Nanobody Design Against a DUF5062 Domain-Containing Protein

A lone tryptophan lies among methionines, lysines and an isoleucine on a largely helical surface of the target, a DUF5062 domain-containing protein. Mutations in a nanobody directed at this surface were tried in succession, each trial building on the best design so far, here called the working design. All structures and binding effects were computed, and none was measured in the laboratory.

Target sequence: MSKSSKLHNEDKLVKKALEIAGKMAKMQGFDLPQSPQPVKVKAIYLFLVDAKQITPLPESKLDGANIKHRLALWIHNALPDNDPLK

Starting nanobody: QVQLQESGGGLVQAGGSLRLSCAASGSLGSILAMGWYRQAPGKEREFVATIFDDDIKIYADSVKGRFTISRDNAKNTVYLQMNSLKPEDTAVYYCAVLIRSYALGGRLFTYWGQGTQVTVSS

A model of the two together, with the target as the first chain:
Amino acid sequence: MSKSSKLHNEDKLVKKALEIAGKMAKMQGFDLPQSPQPVKVKAIYLFLVDAKQITPLPESKLDGANIKHRLALWIHNALPDNDPLK
Amino acid sequence: QVQLQESGGGLVQAGGSLRLSCAASGSLGSILAMGWYRQAPGKEREFVATIFDDDIKIYADSVKGRFTISRDNAKNTVYLQMNSLKPEDTAVYYCAVLIRSYALGGRLFTYWGQGTQVTVSS
């Protein structure tokens, strides 16, 4: 389990990360499968690692909660300082 | 039909700056994102930067702090300000636009420009 605290609005940040990364993937010719969110979260994680947007998690921490937290951190850092999700 | 017109490329010395522009015209529908990609000879095309319709900006790690993406919504134009240029930034730079077409059932389409050459000499 991650020792990091959950971000404020983390669940909404994950949703935003999926939206933005999905658009990035589409622009690069990569269509994500229509799938339940856990599969979509994993596919987006792999895309962002390949695009060098995030560093990969260690294998011992590669689970759904840690992946979501990594995605939330990624988009949080990209948001403008005054964004309501921050 | 969407047309993209890139401009602003050229030859510049290392440490210099260039500003690229890309104006979109035609059946634009809803523009979801505008961005820049680049391709150096013998290499795969790589991501540079994208700006989204909610003003989020994502950069490749190799250009963060040196390049700035921005847009002018009234002109449907995206810009890339490139500062502190290095010889490794030499490439053809392509504009790309992601559009949702409501006339085609809300499908997403990506359109590409013809590219503009950026050459950074040492």

Numbering runs sequentially along each chain, without an antibody scheme. In the starting model, the binder's CDR2 loop placed Phe52, Ile56 and Ile58 over a hydrophobic patch that included target Ile20, Met24 and Trp74, while binder Asp53 and Asp54 formed salt bridges with target Lys23 and Lys16. Residues from CDR1 and CDR3 gathered around target Lys23, Lys26 and Met27.

In the first trial, the binder with Leu104→Ser in CDR3 was predicted to be a far weaker hit than the working design. Leu104 had made no steady contact with the target, yet the variant could not be placed reliably. The contacts offered no explanation, and the mutation was dropped.

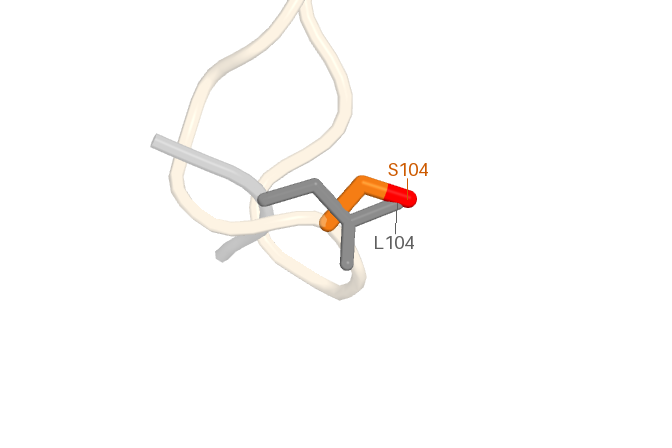
Leu104→Ser laid onto the earlier pose, with the old side chain gray and the new one orange; target residues, blue elsewhere, are too distant to be drawn. Here and below, any dashes link polar atoms that lie close in one sampled model; the text counts only contacts that most of the models share.

Gly35→Pro, in CDR1, rendered the binder less potent in the second trial's prediction. Glycine had only grazed target Met27, whereas the proline variant adopted another pose and brushed the target's Leu32. Proline adds bulk and restricts the backbone, either of which may have disturbed the fit. Glycine was retained.

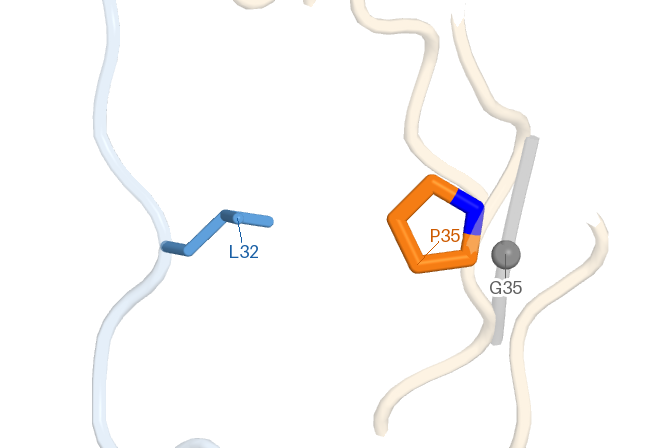
Gly35→Pro near target Leu32, with the old binder laid onto the new pose.

The Phe52→Val variant of the third trial was predicted to engage the target more strongly than the working design did. The smaller CDR2 side chain still rested on target Ile20 and Lys23 but no longer reached Met24, which binder Thr50 took up in place of Met27. Binder Asp53 pressed closer against Lys23, though it also approached the like-charged target Glu19, and the CDR1 contacts loosened. Valine may have let the loop settle differently against the helix. This variant became the working design.

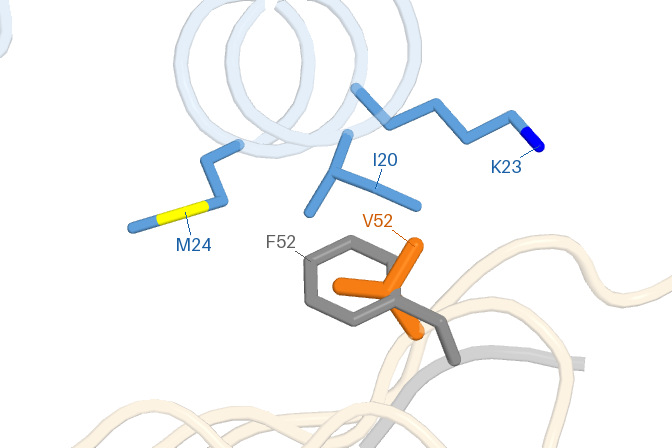
Phe52→Val beside target Ile20, Lys23 and Met24.

In the fourth trial, the binder with Gly35→Arg was a far weaker predicted hit and was discarded. The light touch on target Met27 gave way to a complex with no dependable arrangement. A long, charged side chain probably could not fit where glycine had sat.

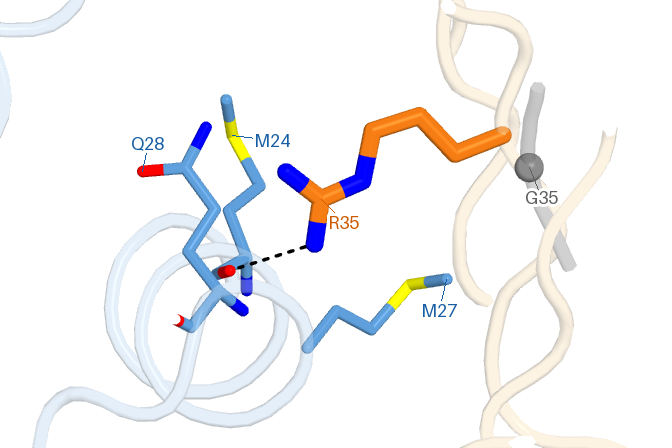
Gly35→Arg with target Met24, Met27 and Gln28.

Together, Gly35→Ser, Ile56→Leu, Tyr59→Leu and Leu108→Arg rendered the binder far less potent in the fifth trial's model. The original residues had met target Met27, Ile20, Gln53 and Lys26, respectively, with Tyr59 hydrogen-bonding through its backbone. No convincing pose emerged afterwards. The loss could not be assigned to any one mutation, and none was kept.

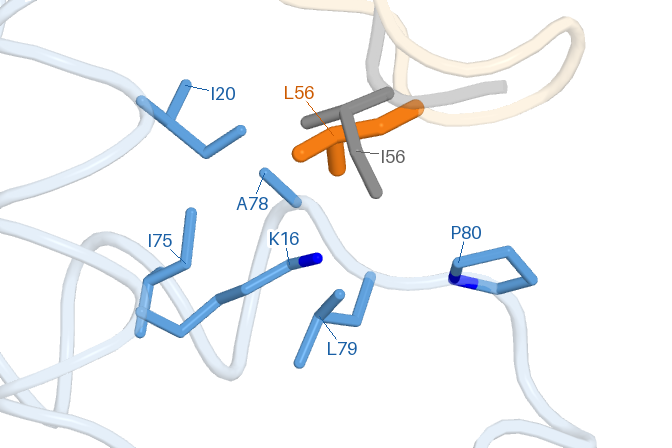
Ile56→Leu among target Lys16, Ile20, Ile75, Ala78, Leu79 and Pro80.

The sixth trial's variant, carrying Leu32→Val, Ala33→Val, Leu98→Ile and Leu108→Phe, was predicted to engage the target far less strongly. All the replaced residues had faced target Lys23, Lys26 or Met27, and CDR3 Leu98 had spanned that whole stretch. Although every replacement was hydrophobic, the pose became uncertain, suggesting that shape mattered as well. The set was rejected.

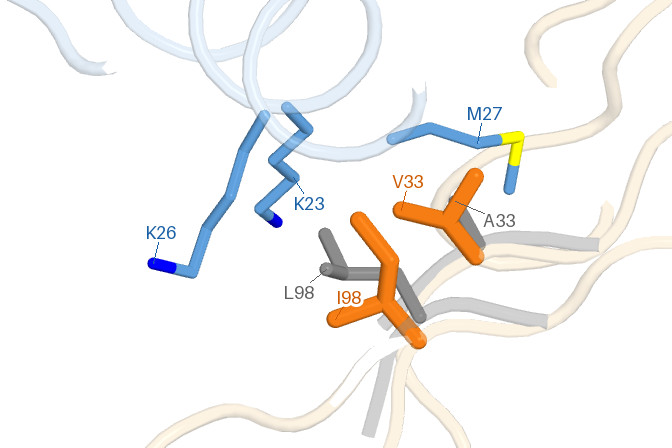
Leu98→Ile and Ala33→Val beside target Lys23, Lys26 and Met27.

In the seventh trial, the binder with Leu108→Pro was computed to be a comparable hit to the working design. Proline lay against target Lys26 as leucine had, so this CDR3 position seemed not to need leucine's particular shape. With nothing gained, leucine stayed.

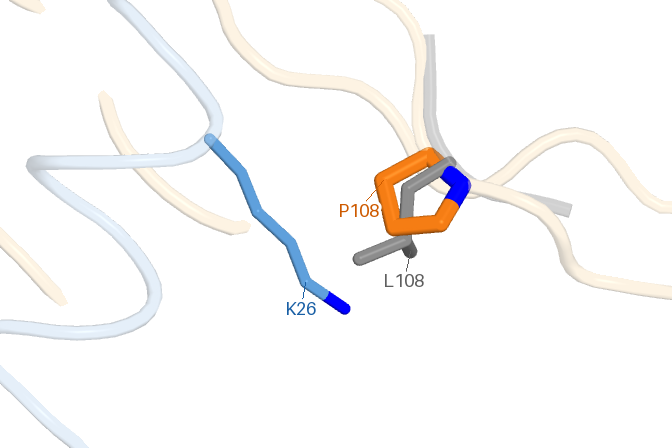
Leu108→Pro next to target Lys26.

Leu32→Tyr, Asp53→Pro, Ile58→His and Leu98→Ile, combined in the eighth trial, rendered the binder far less potent as modelled. The binder moved to another surface. Its Tyr32 hydrogen-bonded to the backbone of target Val39 and Ala43, His58 lay against target Pro36 and Pro38, and Ile98 met target Leu32 and Pro33. Pro53 made no steady contact. Losing both the salt bridge to Lys23 and the isoleucine over Met24 and Trp74 plausibly unseated the binder, though the effects were not separable. The variant was set aside.

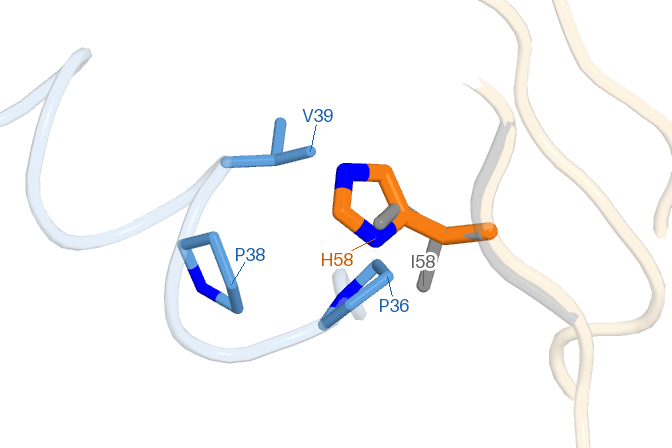
Ile58→His near target Pro36, Pro38 and Val39, with the old binder laid onto the new pose.

The Ile56→Leu variant of the ninth trial was predicted to engage the target as strongly as the working design did. Leucine kept the contact with target Ile20 and extended to Ala78 and Leu79, while binder Thr110 lost a hydrogen bond to the backbone of target Met27. The mutation was not adopted, but its neutrality suggested that it had not, by itself, caused the fifth trial's loss.

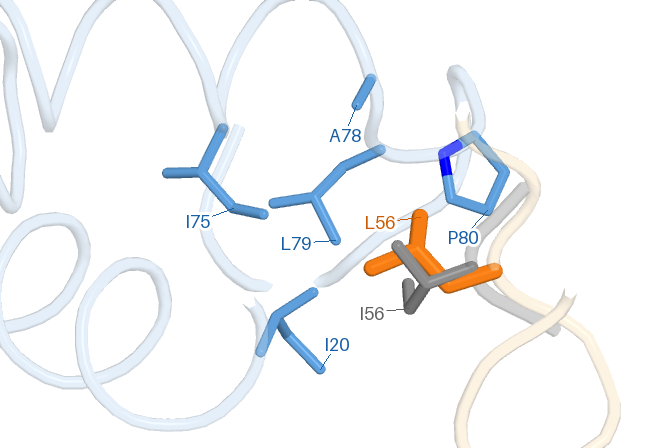
Ile56→Leu among target Ile20, Ile75, Ala78, Leu79 and Pro80.

In the tenth trial, the binder with Gly35→Leu was a far weaker hit in the prediction and was dropped. A hydrophobic side chain might seem suited to the neighbouring target Met27, but no reliable pose was found. Since proline, arginine and leucine had all done harm, the likeliest inference was that this position had little room for a side chain.

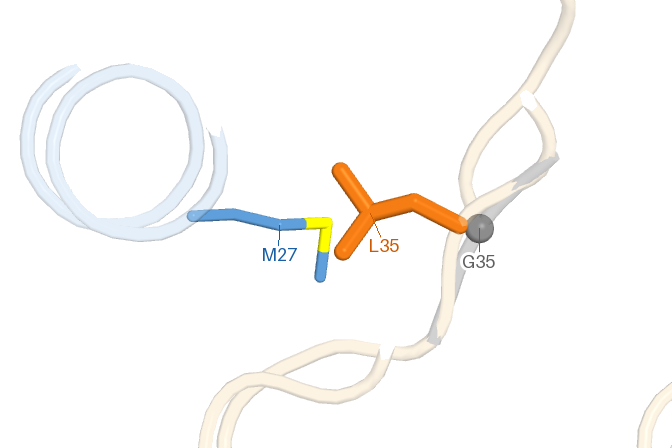
Gly35→Leu laid onto the earlier pose, beside target Met27.

Ala96→Ser, at the base of CDR3, left the binder neither more nor less potent in the eleventh trial's prediction. The more polar serine made only glancing contact with target Met27, against which alanine had rested. Binder Tyr37 and Thr110 also lost interactions with that methionine, while Ala33 gained one, perhaps in compensation. Alanine was kept.

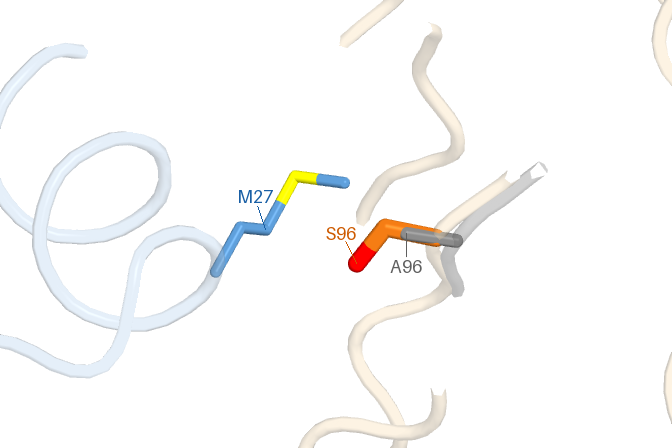
Ala96→Ser beside target Met27.

The Ile56→Val variant of the twelfth trial was predicted to engage the target more strongly. Valine held on to target Ile20 and also met Leu79, and binder Asp53 no longer lay close to target Glu19. Leucine had reached Leu79 without benefit, so the gain more plausibly came from a shorter side chain letting CDR2 ease that charge repulsion. Val56 joined Val52 in the working design.

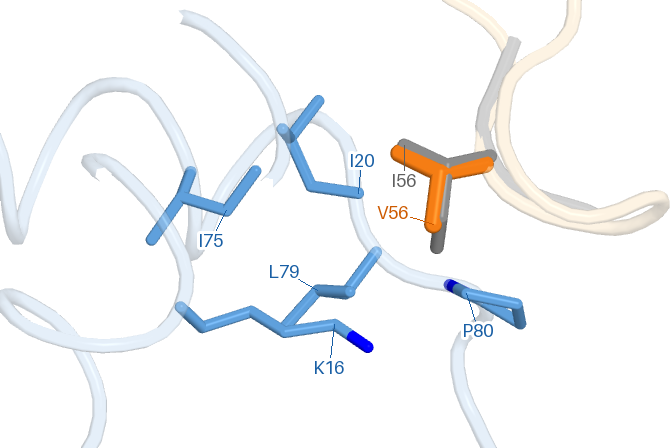
Ile56→Val among target Lys16, Ile20, Ile75, Leu79 and Pro80.

In the thirteenth trial, the binder with Val52→Phe was a far weaker predicted hit. Valine had sat on target Ile20 and Lys23, but the restored phenylalanine lay against target Lys42 and Leu46 in a different pose. Because the same ring had fitted the original site in the starting design, bulk alone could not explain the move. Valine remained.

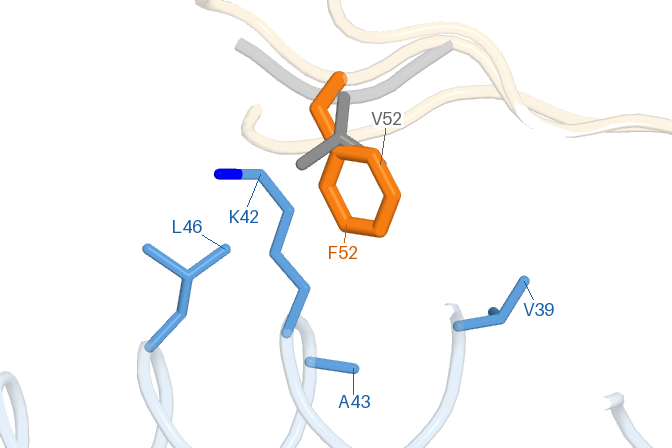
Val52→Phe near target Val39, Lys42, Ala43 and Leu46, with the old binder laid onto the new pose.

Ile58→Val rendered the binder neither more nor less potent in the fourteenth trial's model. Valine preserved the contacts with target Met24 and Trp74 and added Gln53, while binder Asp55 and Val56 reached target Pro80 and Ala78. Either branched hydrophobic residue apparently covered the tryptophan adequately, and the working design was unchanged.

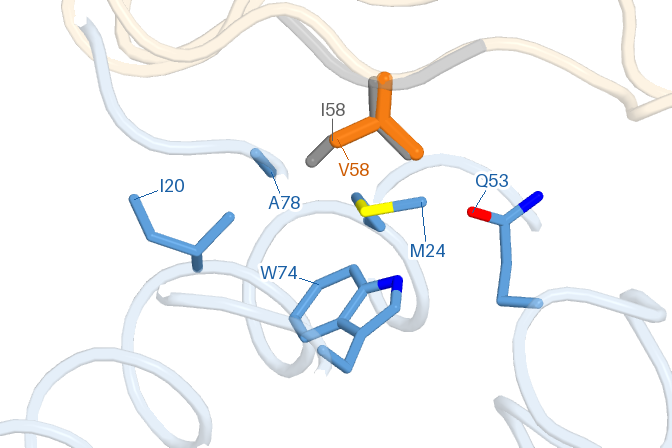
Ile58→Val among target Ile20, Met24, Gln53, Trp74 and Ala78.

The fifteenth trial's variant, with Thr50→Ile, Val52→Leu, Asp53→Glu and Leu98→Phe, was predicted to engage the target far less strongly. The original residues had lined the target helix from Ile20 to Met27, and without them the binder found no settled position. Every replacement was larger, so crowding was a reasonable inference, though no single mutation could be blamed. All were discarded.

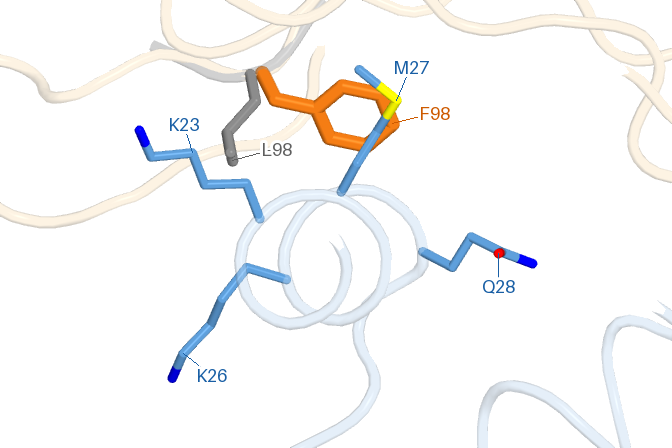
Leu98→Phe laid onto the earlier pose, beside target Lys23, Lys26, Met27 and Gln28.

In the sixteenth trial, the binder with Leu32→Tyr in CDR1 was computed to be a weaker hit. Tyrosine lay firmly against target Lys23, which leucine had only skimmed, and binder Ile58 gained contact with target Gln53. These additions did not account for the decline, and leucine was retained.

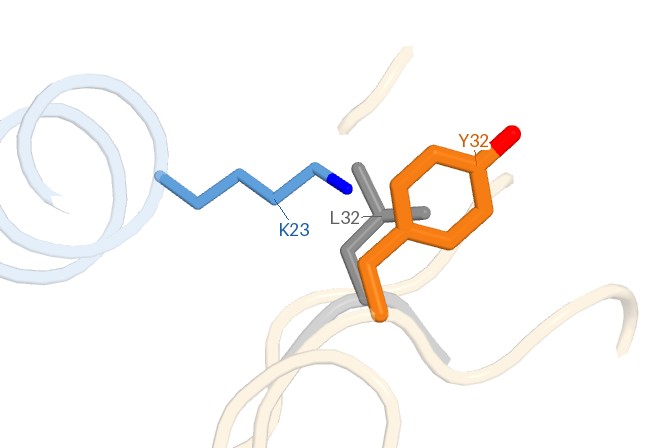
Leu32→Tyr next to target Lys23.

Leu108→Asn left the binder's predicted potency about the same in the seventeenth trial and was not carried forward. The small polar residue kept only a faint contact with target Lys26, and binder Ile58 again reached target Gln53. As with proline, the result implied that leucine's contact with Lys26 contributed little.

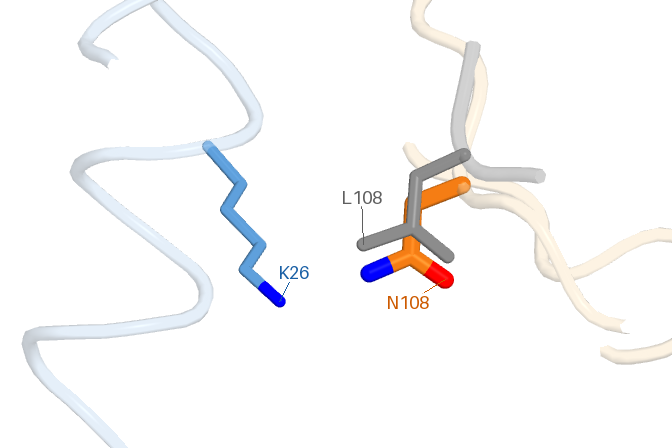
Leu108→Asn next to target Lys26.

The Leu32→Arg variant of the eighteenth trial was predicted to engage the target less strongly and was rejected. Arginine brought a positive charge close to target Lys23, while binder Tyr37 and Ala96 withdrew from target Met27 and Ala33 moved onto it. Repulsion probably contributed, but uncharged tyrosine had also been unfavorable, so excess size may have been the shared problem.

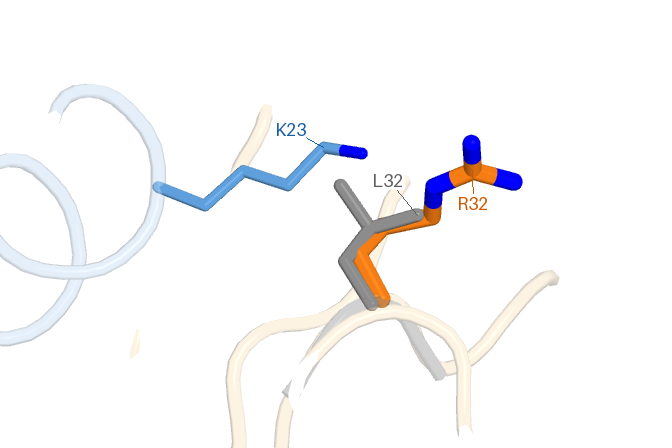
Leu32→Arg next to target Lys23.

In the nineteenth trial, the binder with Val52→Phe, Ser101→Asp, Leu104→Ser and Leu108→Glu was predicted to be a stronger hit and became the working design. Phe52 once more covered target Ile20, Lys23 and Met24, taking over the last from binder Thr50. Binder Asp54 regained its salt bridge with target Lys16, and Ala33 replaced Tyr37 against target Met27. In CDR3, positions 101 and 104 still made no steady contact, and Glu108 only brushed target Lys26. The added negative charge may have suited this lysine-rich helix, although neither new acid formed a salt bridge. No mutation could be credited alone. Indeed, Val52→Phe and Leu104→Ser had each been very unfavorable singly, so their effects appeared to depend on the surrounding sequence.

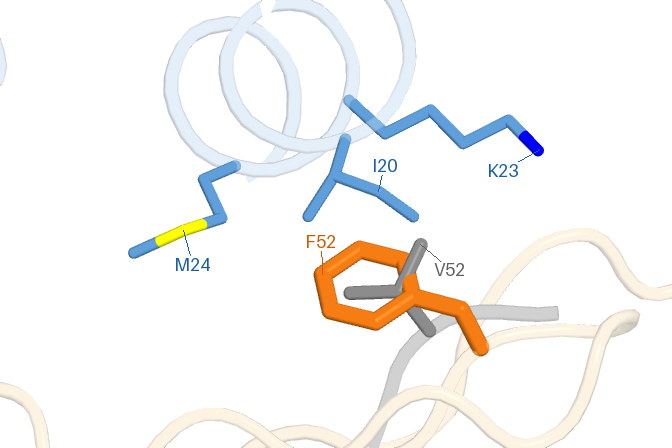
Val52→Phe beside target Ile20, Lys23 and Met24.

This variant was the best design overall, with a confidently modelled interface and far stronger predicted binding than the starting nanobody. Position 52 having returned to phenylalanine, it differed from the start by Ile56→Val, Ser101→Asp, Leu104→Ser and Leu108→Glu.

Final nanobody: QVQLQESGGGLVQAGGSLRLSCAASGSLGSILAMGWYRQAPGKEREFVATIFDDDVKIYADSVKGRFTISRDNAKNTVYLQMNSLKPEDTAVYYCAVLIRDYASGGREFTYWGQGTQVTVSS

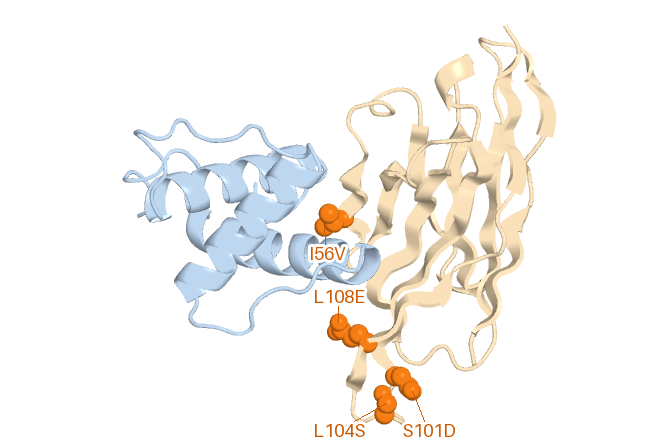
The final complex, with the target pale blue, the binder pale orange and the side chains that differ from the start as orange spheres.

Taken together, the predictions favored a binder that covered target Ile20, Met24, Met27 and Trp74 with closely fitted hydrophobic residues and met the adjoining lysines with acids. CDR2 carried much of this interface, with valine at 56 over Ile20, isoleucine or valine at 58 over Met24 and Trp74, and Asp53 and Asp54 paired with Lys23 and Lys16. Position 52 suited valine or phenylalanine, depending on the rest of the sequence. The best design also kept binder Phe47 against Met24, Tyr37 against Gln28, the Tyr59 backbone bonded to Gln53, and Leu98 across Lys23, Lys26 and Met27, although these residues were never tested singly. Position 108 tolerated varied side chains, and a more acidic CDR3 was favored as part of a combination. The predictions argued against replacing Gly35, placing a larger or positively charged residue at 32, or reshaping several central contacts at once.